Researcher: The target is a four-helix bundle protein, possibly one domain of it, and the binder is a nanobody. How does the starting design sit?

Target: MIVCLNLIFTAMNFRFESLDIWKESIDLTNILFDIADLAEEKKKYKFAEQLNGAALSISNNIAEGSGSYSNKDFANFLNISRRSIFECANILHVYEKRRIITEDQRLNLNDKLLELSKKIHFFRKSLIN

Starting nanobody: EVQLAESGGGLVEPGGSLRLSCAASGRTDDILTMGWGRQAPGKQRELVATIGAVGKARYVDSVKGRFTISRDNAKNTVYLQMNSLKPEDTAVYYCNAYSFSDSPSSLGSWGQGTQVTVSS

Here is the predicted structure of the unmutated complex.
């Protein structure tokens, strides 16, 4: 039955796939990968590696945390995800100083990173309060 | 803001090819990433291909080897060459662009879409 197969696939989605913070983190991570490509084009491979790693950690920790048996454990993963956002923000300051991006570009990315950080914080608080 | 105009959709037989184009206009001096998404009936929109300012392309697995994304930075235009089309590729295809001048809550602008129908 085609209807039964469609219902089965929909019901089998991972919890994180429905989280707005996860969806937004994937989009932001891909933007940050494109920023890291600017560094790689300038042969600054270490800078590219570090940004890619920090960016991927944002979404990885949301997804991994959503599989926790307790809300306390999930909240701990969300805190790690937020710390990865702070790491991205720090790396982008270095990118600006090295003229990989402009100040205006960094400020725009900083605002997007801050906005996601706030959403993760609010979601985390709702889990433990 | 960035405005996006798609073209090149149509009806094609399985195994056929189509080439989509999208021209960006307006505030185009800060576009980092361009891409294509698609939305099939009853499904959510999904990104299928993106291309960054340095020309590095990324694809979802279902289109790898069949679709090729390219961009002309001078014209602020992105293309999607779609080969070996299958009925499951039937969807409205939307152009996507991320610009640094978009609002902080926005993760990109979308065009109005162009219909691609793959039918025998």
């Amino acid at each position: 039955m085609i209807v039964c197969l469609n219902l089965i696939f929909t019901a089998m989605n991972f919890r994180f796939e429905s989280l707005d913070i996860w969806k937004e983190s994937i989009d932001l991570t891909n933007i940050l990968f494109d920023i890291a490509d600017l560094a790689e084009e300038k042969k600054k491979y270490k800078f590219a590696e570090q940004l890619n790693g920090a960016a991927l950690s944002i979404s990885n920790n949301i997804a991994e945390g959503s599989g926790s048996y307790s809300n306390k454990d999930f909240a701990n993963f969300l805190n790690i995800s937020r710390r990865s956002i702070f790491e991205c923000a720090n790396i982008l300051h270095v990118y600006e100083k090295r003229r990989i991006i402009t100040e205006d570009q960094r400020l725009n990315l900083n605002d997007k990173l801050l906005e996601l950080s706030k959403k993760i914080h609010f979601f985390r608080k709702s889990l433990i309060n | 803001e960035v405005q996006l105009a798609e073209s090149g959709g149509g009806l094609v037989e399985p195994g056929g090819s189509l080439r989509l184009s999208c021209a960006a206009s307006g505030r185009t001096d800060d576009i980092l990433t361009m891409g294509w998404g698609r939305q099939a009936p009853g499904k959510q929109r999904e990104l299928v291909a993106t291309i960054g300012a340095v020309g590095k392309a990324r694809y979802v697995d279902s289109v790898k080897g069949r679709f090729t994304i390219s961009r002309d930075n001078a014209k602020n235009t992105v293309y999607l060459q779609m080969n070996s089309l299958k009925p499951e590729d039937t969807a409205v295809y939307y152009c996507n662009a991320y610009s640094f001048s978009d609002s902080p809550s926005s993760l990109g602008s979308w065009g109005q879409g162009t219909q691609v129908t793959v039918s025998s």

Modeller: All structures and outcomes here are computed predictions, untested by experiment. Numbering is sequential along each chain, without an antibody scheme.

The CDR loops meet the target's helices. In CDR1, L32 rests on target D34 and I35, and T33 hydrogen-bonds to D34. In CDR2, K56 and R58 form salt bridges with an acidic patch made of target D34, D37 and E40. In CDR3, Y98 and F100 lie against a partly hydrophobic surface that includes target I31, I35 and L109.

Researcher: The first step is Y98T/F100L, in CDR3. What happens?

Modeller: Predicted affinity falls, and the model cannot place the nanobody confidently. Y98 covers target I31 and K112 and hydrogen-bonds to N108, while F100 touches I35, Q105, N108 and L109. The smaller replacements probably cover too little of that surface. The start remains the baseline.

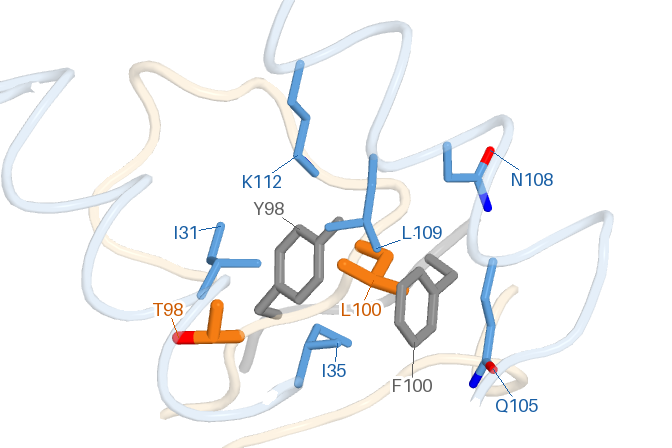
Y98T/F100L near target I31, I35, N108 and K112, with old side chains gray, new ones orange and target residues blue. In every panel, a dashed line is a polar contact in that particular model; some don't hold up in repeat predictions, and the text doesn't count them.

Researcher: What about G52L/V54Y in CDR2?

Modeller: Predicted affinity rises, making this the baseline. L52 meets target D34 and D37, where glycine has no steady contact. Y54 extends valine's contact with E41 to L38 and K42. The pose shifts, and binder T33 loses its bond to D34. The added packing may outweigh that loss, though neither mutation is tested alone.

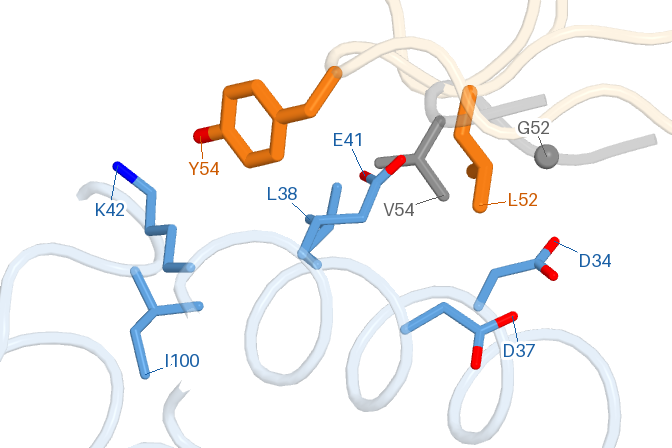
G52L/V54Y beside target D34, D37, L38, E41 and K42.

Researcher: And L32I/Y54K on that baseline?

Modeller: It brings a steep fall in predicted affinity, with no reliable pose. L32 sits on target I35 and L38, and isoleucine, branching nearer the backbone, may fit differently. Lysine could suit target E41, but it gives up the ring that lies against L38 and K42.

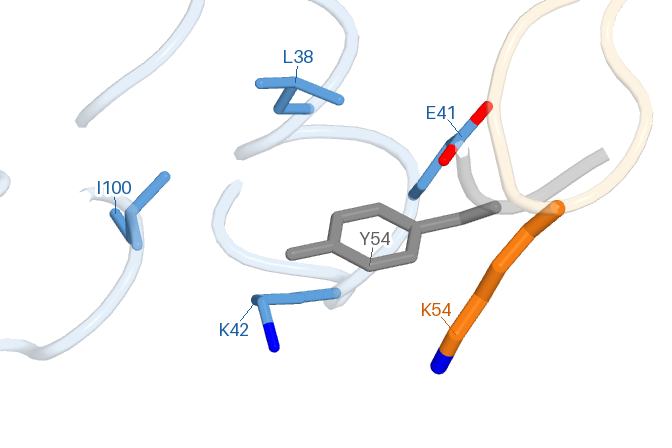
Y54K near target L38, E41 and K42.

Researcher: Suppose L32I is paired with F100D.

Modeller: Predicted affinity again falls sharply, and the placement is uncertain. Besides reshaping the CDR1 contact, this puts a charge where F100 packs against target I35 and L109. Burying aspartate beside hydrocarbon is usually costly.

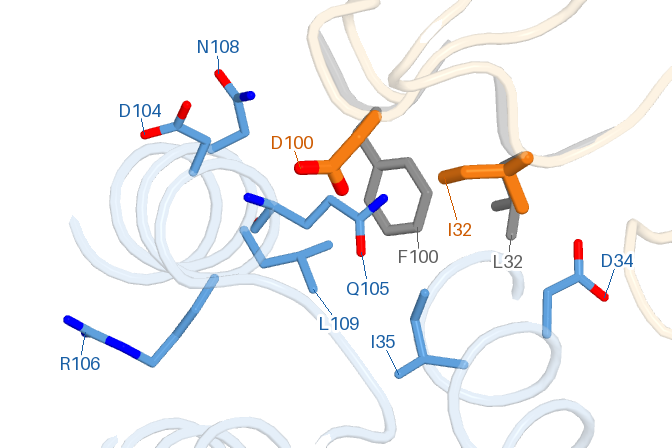
L32I/F100D laid onto the baseline pose, near target D34, I35, Q105 and L109.

Researcher: How does L32E/L52H fare?

Modeller: There is a large fall in predicted affinity, and no dependable pose. Glutamate replaces the leucine on target I35 and L38, bringing negative charge toward an already acidic helix. Histidine also changes the shape presented to D34 and D37, so either could contribute.

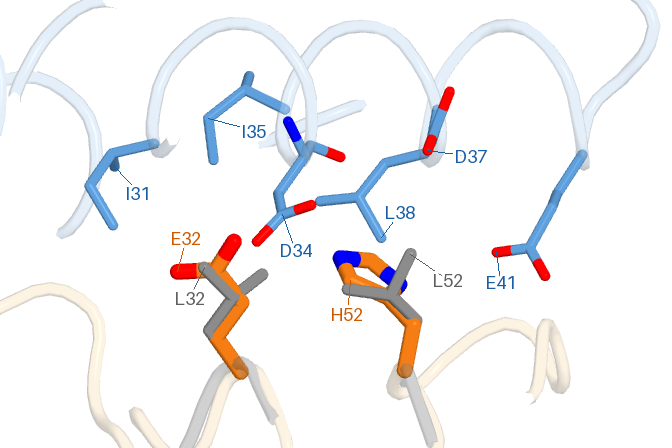
L32E/L52H overlaid on the baseline pose, beside target D34, I35, D37 and L38.

Researcher: What does K56A/R58P do in CDR2?

Modeller: Predicted affinity falls a long way, and the model settles on no arrangement. K56 pairs with target D37, and R58 with D34 and D37. Neither replacement can form those salt bridges, and proline may also distort the backbone.

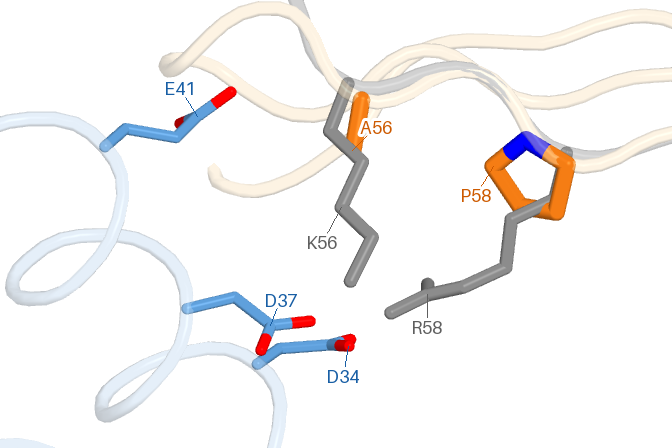
K56A/R58P superposed on the baseline pose, near target D34, D37 and E41.

Researcher: Next is Y54V/P104S, which restores the valine and alters CDR3.

Modeller: Predicted affinity rises, and the pair is carried forward. V54 keeps the contact with target E41 but gives up L38 and K42. S104 trades proline's packing on D27, L28 and K112 for a backbone hydrogen bond to K112.

As the pose shifts, binder T33 regains its bond to target D34 and binder D30 bonds to Q105, while R58 loses its bridge to D34. A more flexible CDR3 might allow this reseating, but the mutations' effects cannot be separated.

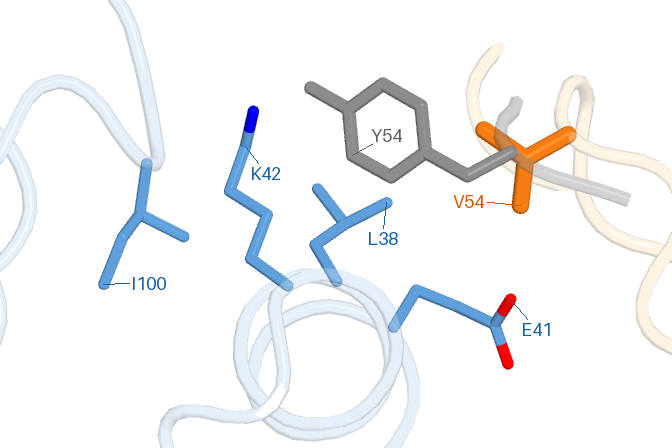
Y54V beside target L38, E41 and K42.

Researcher: What comes of R58A/Y98G?

Modeller: A heavy fall in predicted affinity, with no trustworthy placement. Alanine cannot replace R58's salt bridges, now to target D37 and E40. Glycine removes the ring over I31 and K112, along with the hydrogen bond to N108.

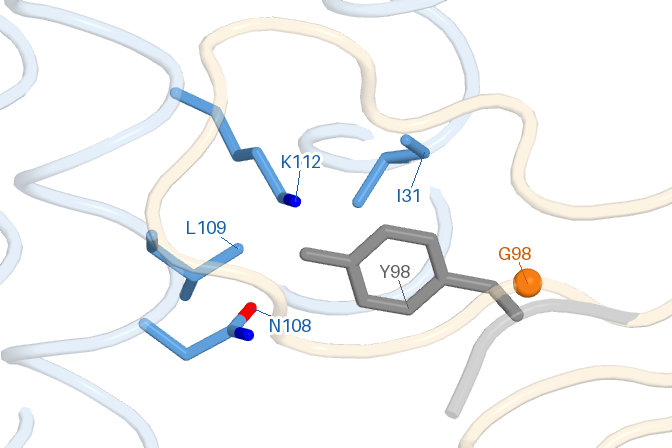
Y98G laid onto the baseline pose, near target I31, N108, L109 and K112.

Researcher: How about L52G/L107F, in CDR2 and CDR3?

Modeller: Predicted affinity holds about level, so the baseline stays. G52 only grazes target D34, where leucine packs on D34 and D37. F107 keeps leucine's contacts with E24, D27, L28 and I31 but loses K112. Elsewhere, binder R58 regains D34 and L32 loses L38. Both mutations may be tolerated, or their effects may cancel.

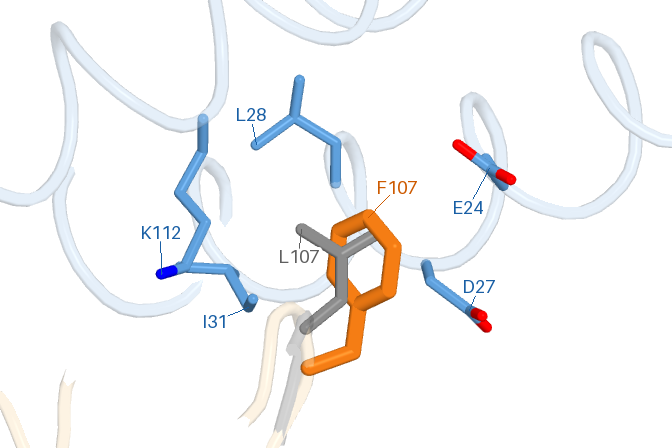
L107F beside target E24, D27, L28, I31 and K112.

Researcher: R58K/F100Y keeps a positive charge and an aromatic ring. What is the result?

Modeller: Predicted affinity falls sharply, leaving the pose unresolved. Lysine may not span target D37 and E40 as arginine's broad tip does. Tyrosine adds a hydroxyl that may find no room or partner near I35 and L109.

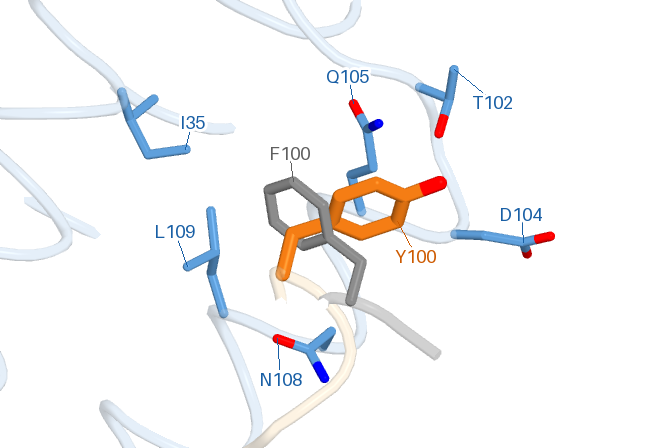
F100Y overlaid on the baseline pose, near target I35, Q105, N108 and L109.

Researcher: And L52G together with L32F?

Modeller: This time predicted affinity rises, giving a new baseline. F32 touches the same target residues as leucine, D34, I35 and L38, perhaps covering them more fully. G52 again barely reaches D34. Binder T33 gains packing on I31, T50 bonds to N30, and framework Q44 bonds to K23, while the bond from binder D30 to Q105 goes.

Since L52G brings no gain alongside L107F, the phenylalanine at 32 is a plausible contributor, though it is not isolated.

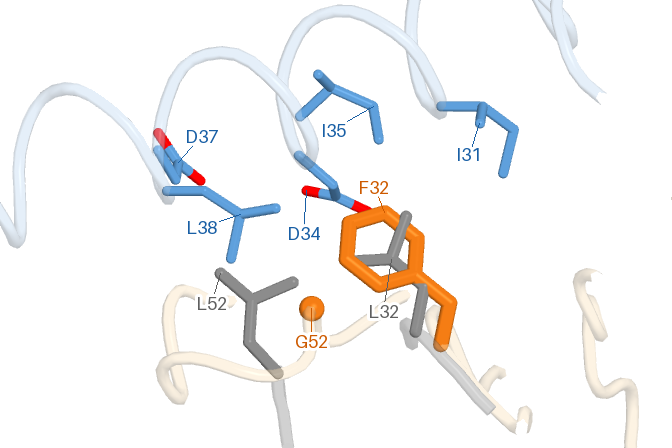
L32F/L52G beside target I31, D34, I35, D37 and L38.

Researcher: From there, what does F32G/K56N give?

Modeller: Predicted affinity falls far below the baseline's, and no pose is convincing. Glycine leaves no side chain to cover target I35 and L38, and neutral asparagine cannot keep K56's salt bridge to D37.

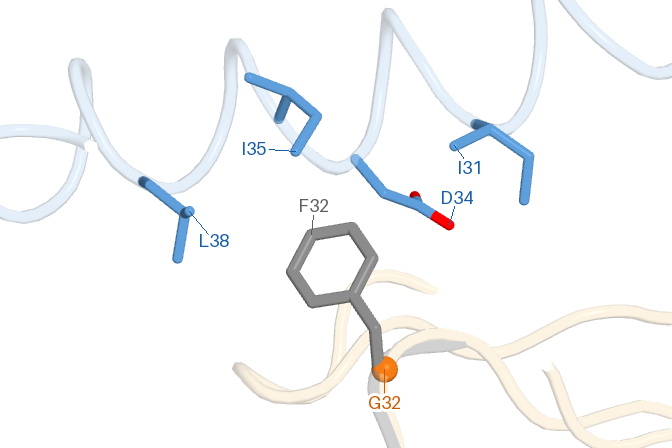
F32G superposed on the baseline pose, near target I31, D34, I35 and L38.

Researcher: Back in CDR3, what about Y98I/F100Q?

Modeller: The fall in predicted affinity is large, with the placement in doubt. Isoleucine cannot supply Y98's hydrogen bond to target N108, and glutamine brings a polar amide to I35 and L109. As with Y98T/F100L, losing both rings probably weakens the packing.

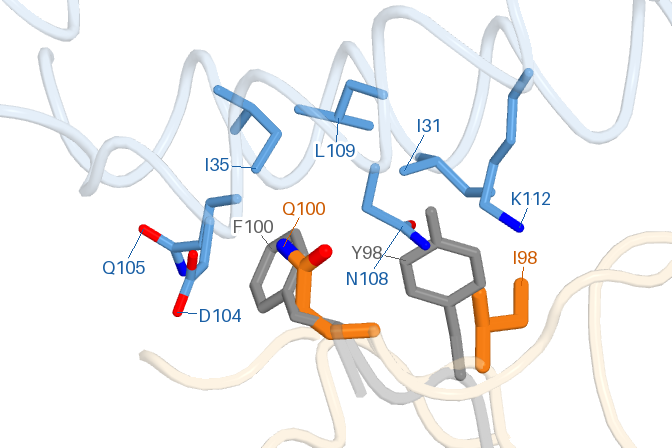
Y98I/F100Q near target I31, I35, N108, L109 and K112.

Researcher: How does F32I/D102K compare?

Modeller: Predicted affinity falls steeply, without a reliable pose. Isoleucine offers target I35 and L38 a smaller, branched surface. Binder D102 has a backbone hydrogen bond to N108, which lysine could in principle keep, but reversing the charge may disturb the loop or repel target K112.

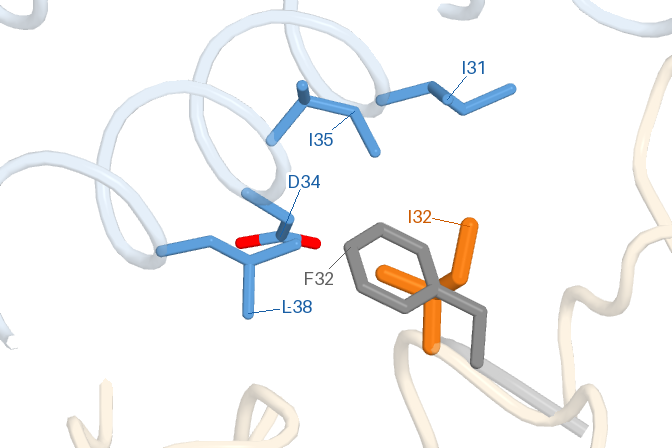
F32I beside target I31, D34, I35 and L38.

Researcher: What if F100Y comes with R58L?

Modeller: That gives another large fall in predicted affinity and no clear placement. Leucine might retain R58's packing on target F33, but not its salt bridges to D34 and D37. Tyrosine again adds a hydroxyl near I35 and L109. Both F100Y variants also change R58, so tyrosine's own effect is unknown.

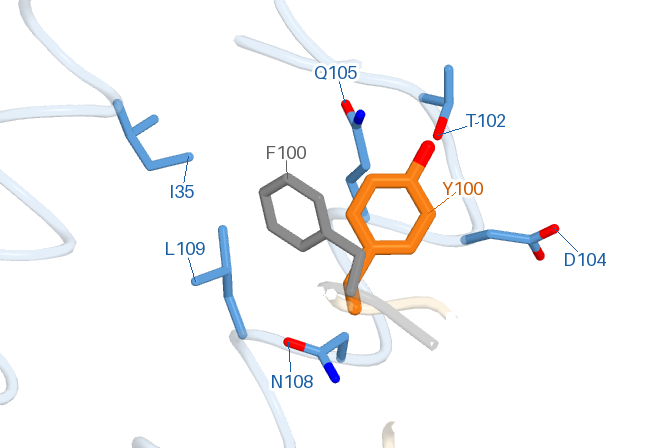
F100Y laid onto the baseline pose, beside target I35, Q105, N108 and L109.

Researcher: And G52R/Y98N?

Modeller: Predicted affinity falls markedly, and the pose is uncertain. Arginine might complement target D34, which G52 only brushes, but could crowd the interface. Asparagine can form hydrogen bonds, yet lacks tyrosine's reach to N108 and its flat surface for I31 and K112.

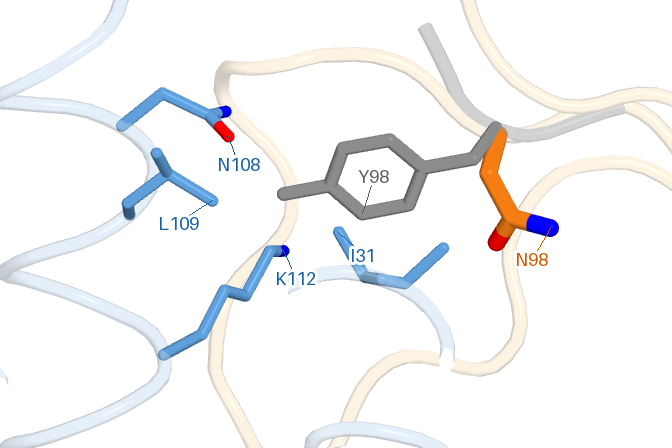
Y98N overlaid on the baseline pose, near target I31, N108, L109 and K112.

Researcher: What happens with S104A/S105R in CDR3?

Modeller: Predicted affinity falls sharply, although the model still places the nanobody. A104 rests on target D111 in place of serine's backbone bond to K112, which binder S103 now makes. S105 lightly touches K112 and E115, whereas R105 finds no steady partner. Binder T33 also loses I31, and T50 loses N30. These modest changes don't fully explain so large a fall.

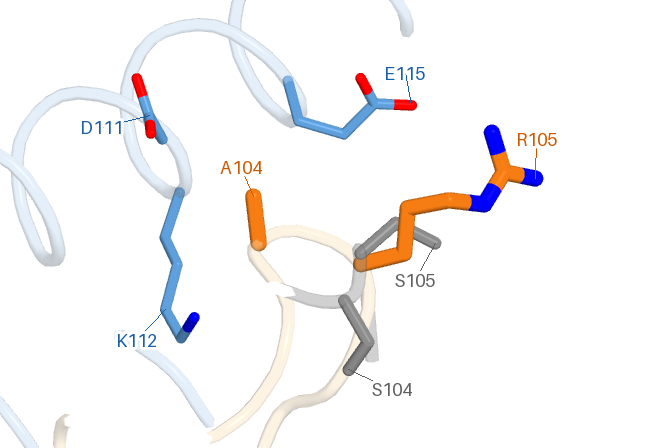
S104A/S105R near target D111, K112 and E115.

Researcher: What does A53K/K56R do in CDR2?

Modeller: Predicted affinity rises, and this becomes the baseline. R56 keeps lysine's packing and salt bridge with target D37 and adds a bridge to E40, plausibly because arginine's tip can span neighbouring carboxylates. Position 53 has no steady contact before or after, though its new charge could help near the acidic patch, so the credit stays with the pair.

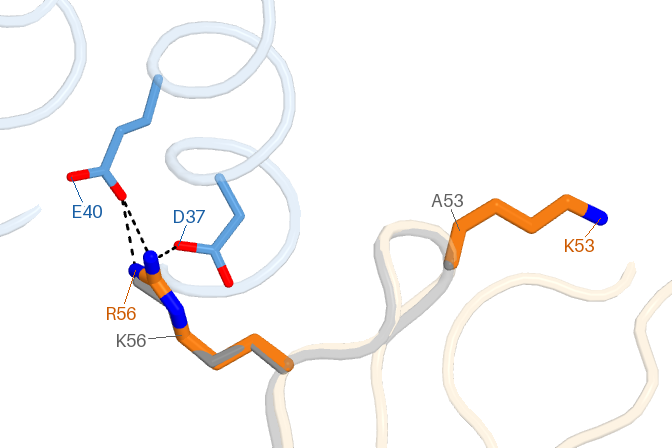
A53K/K56R near target D37 and E40.

Researcher: Which design is best overall?

Modeller: That one, which differs from the start by L32F/A53K/K56R/P104S. Its predicted affinity is far higher than the start's, and its interface is modelled confidently.

Final nanobody: EVQLAESGGGLVEPGGSLRLSCAASGRTDDIFTMGWGRQAPGKQRELVATIGKVGRARYVDSVKGRFTISRDNAKNTVYLQMNSLKPEDTAVYYCNAYSFSDSSSSLGSWGQGTQVTVSS

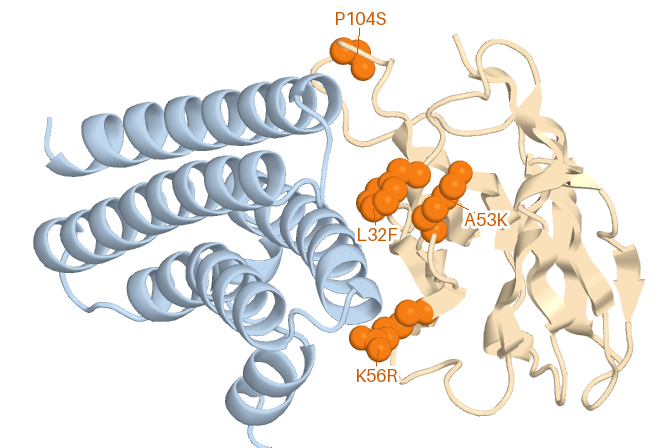
The final complex, with the target pale blue, the binder pale orange and side chains that differ from the start as orange spheres.

Researcher: So what does this target want from a binder?

Modeller: The predictions favor aromatic rings over its hydrophobic surface: binder F32 on target I35 and L38, F100 on I35 and L109, and Y98 on I31 and K112 with a hydrogen bond to N108. They also favor arginines at binder 56 and 58, facing the acidic patch of D34, D37 and E40.

Around these, binder T33 and T50 supply hydrogen bonds, as does the CDR3 backbone at D102 and S104. Bulk at 52 and 54 appears dispensable, and 107 seems to accept leucine or phenylalanine.

The predictions argue against shrinking the rings, putting polar or charged groups in their place, or removing the positive charges at 56 and 58. Even conservative swaps, such as isoleucine at 32, lysine at 58 and tyrosine at 100, appear only in variants with lower predicted affinity. Because every step pairs mutations, these patterns are firmer than the verdict on any single substitution.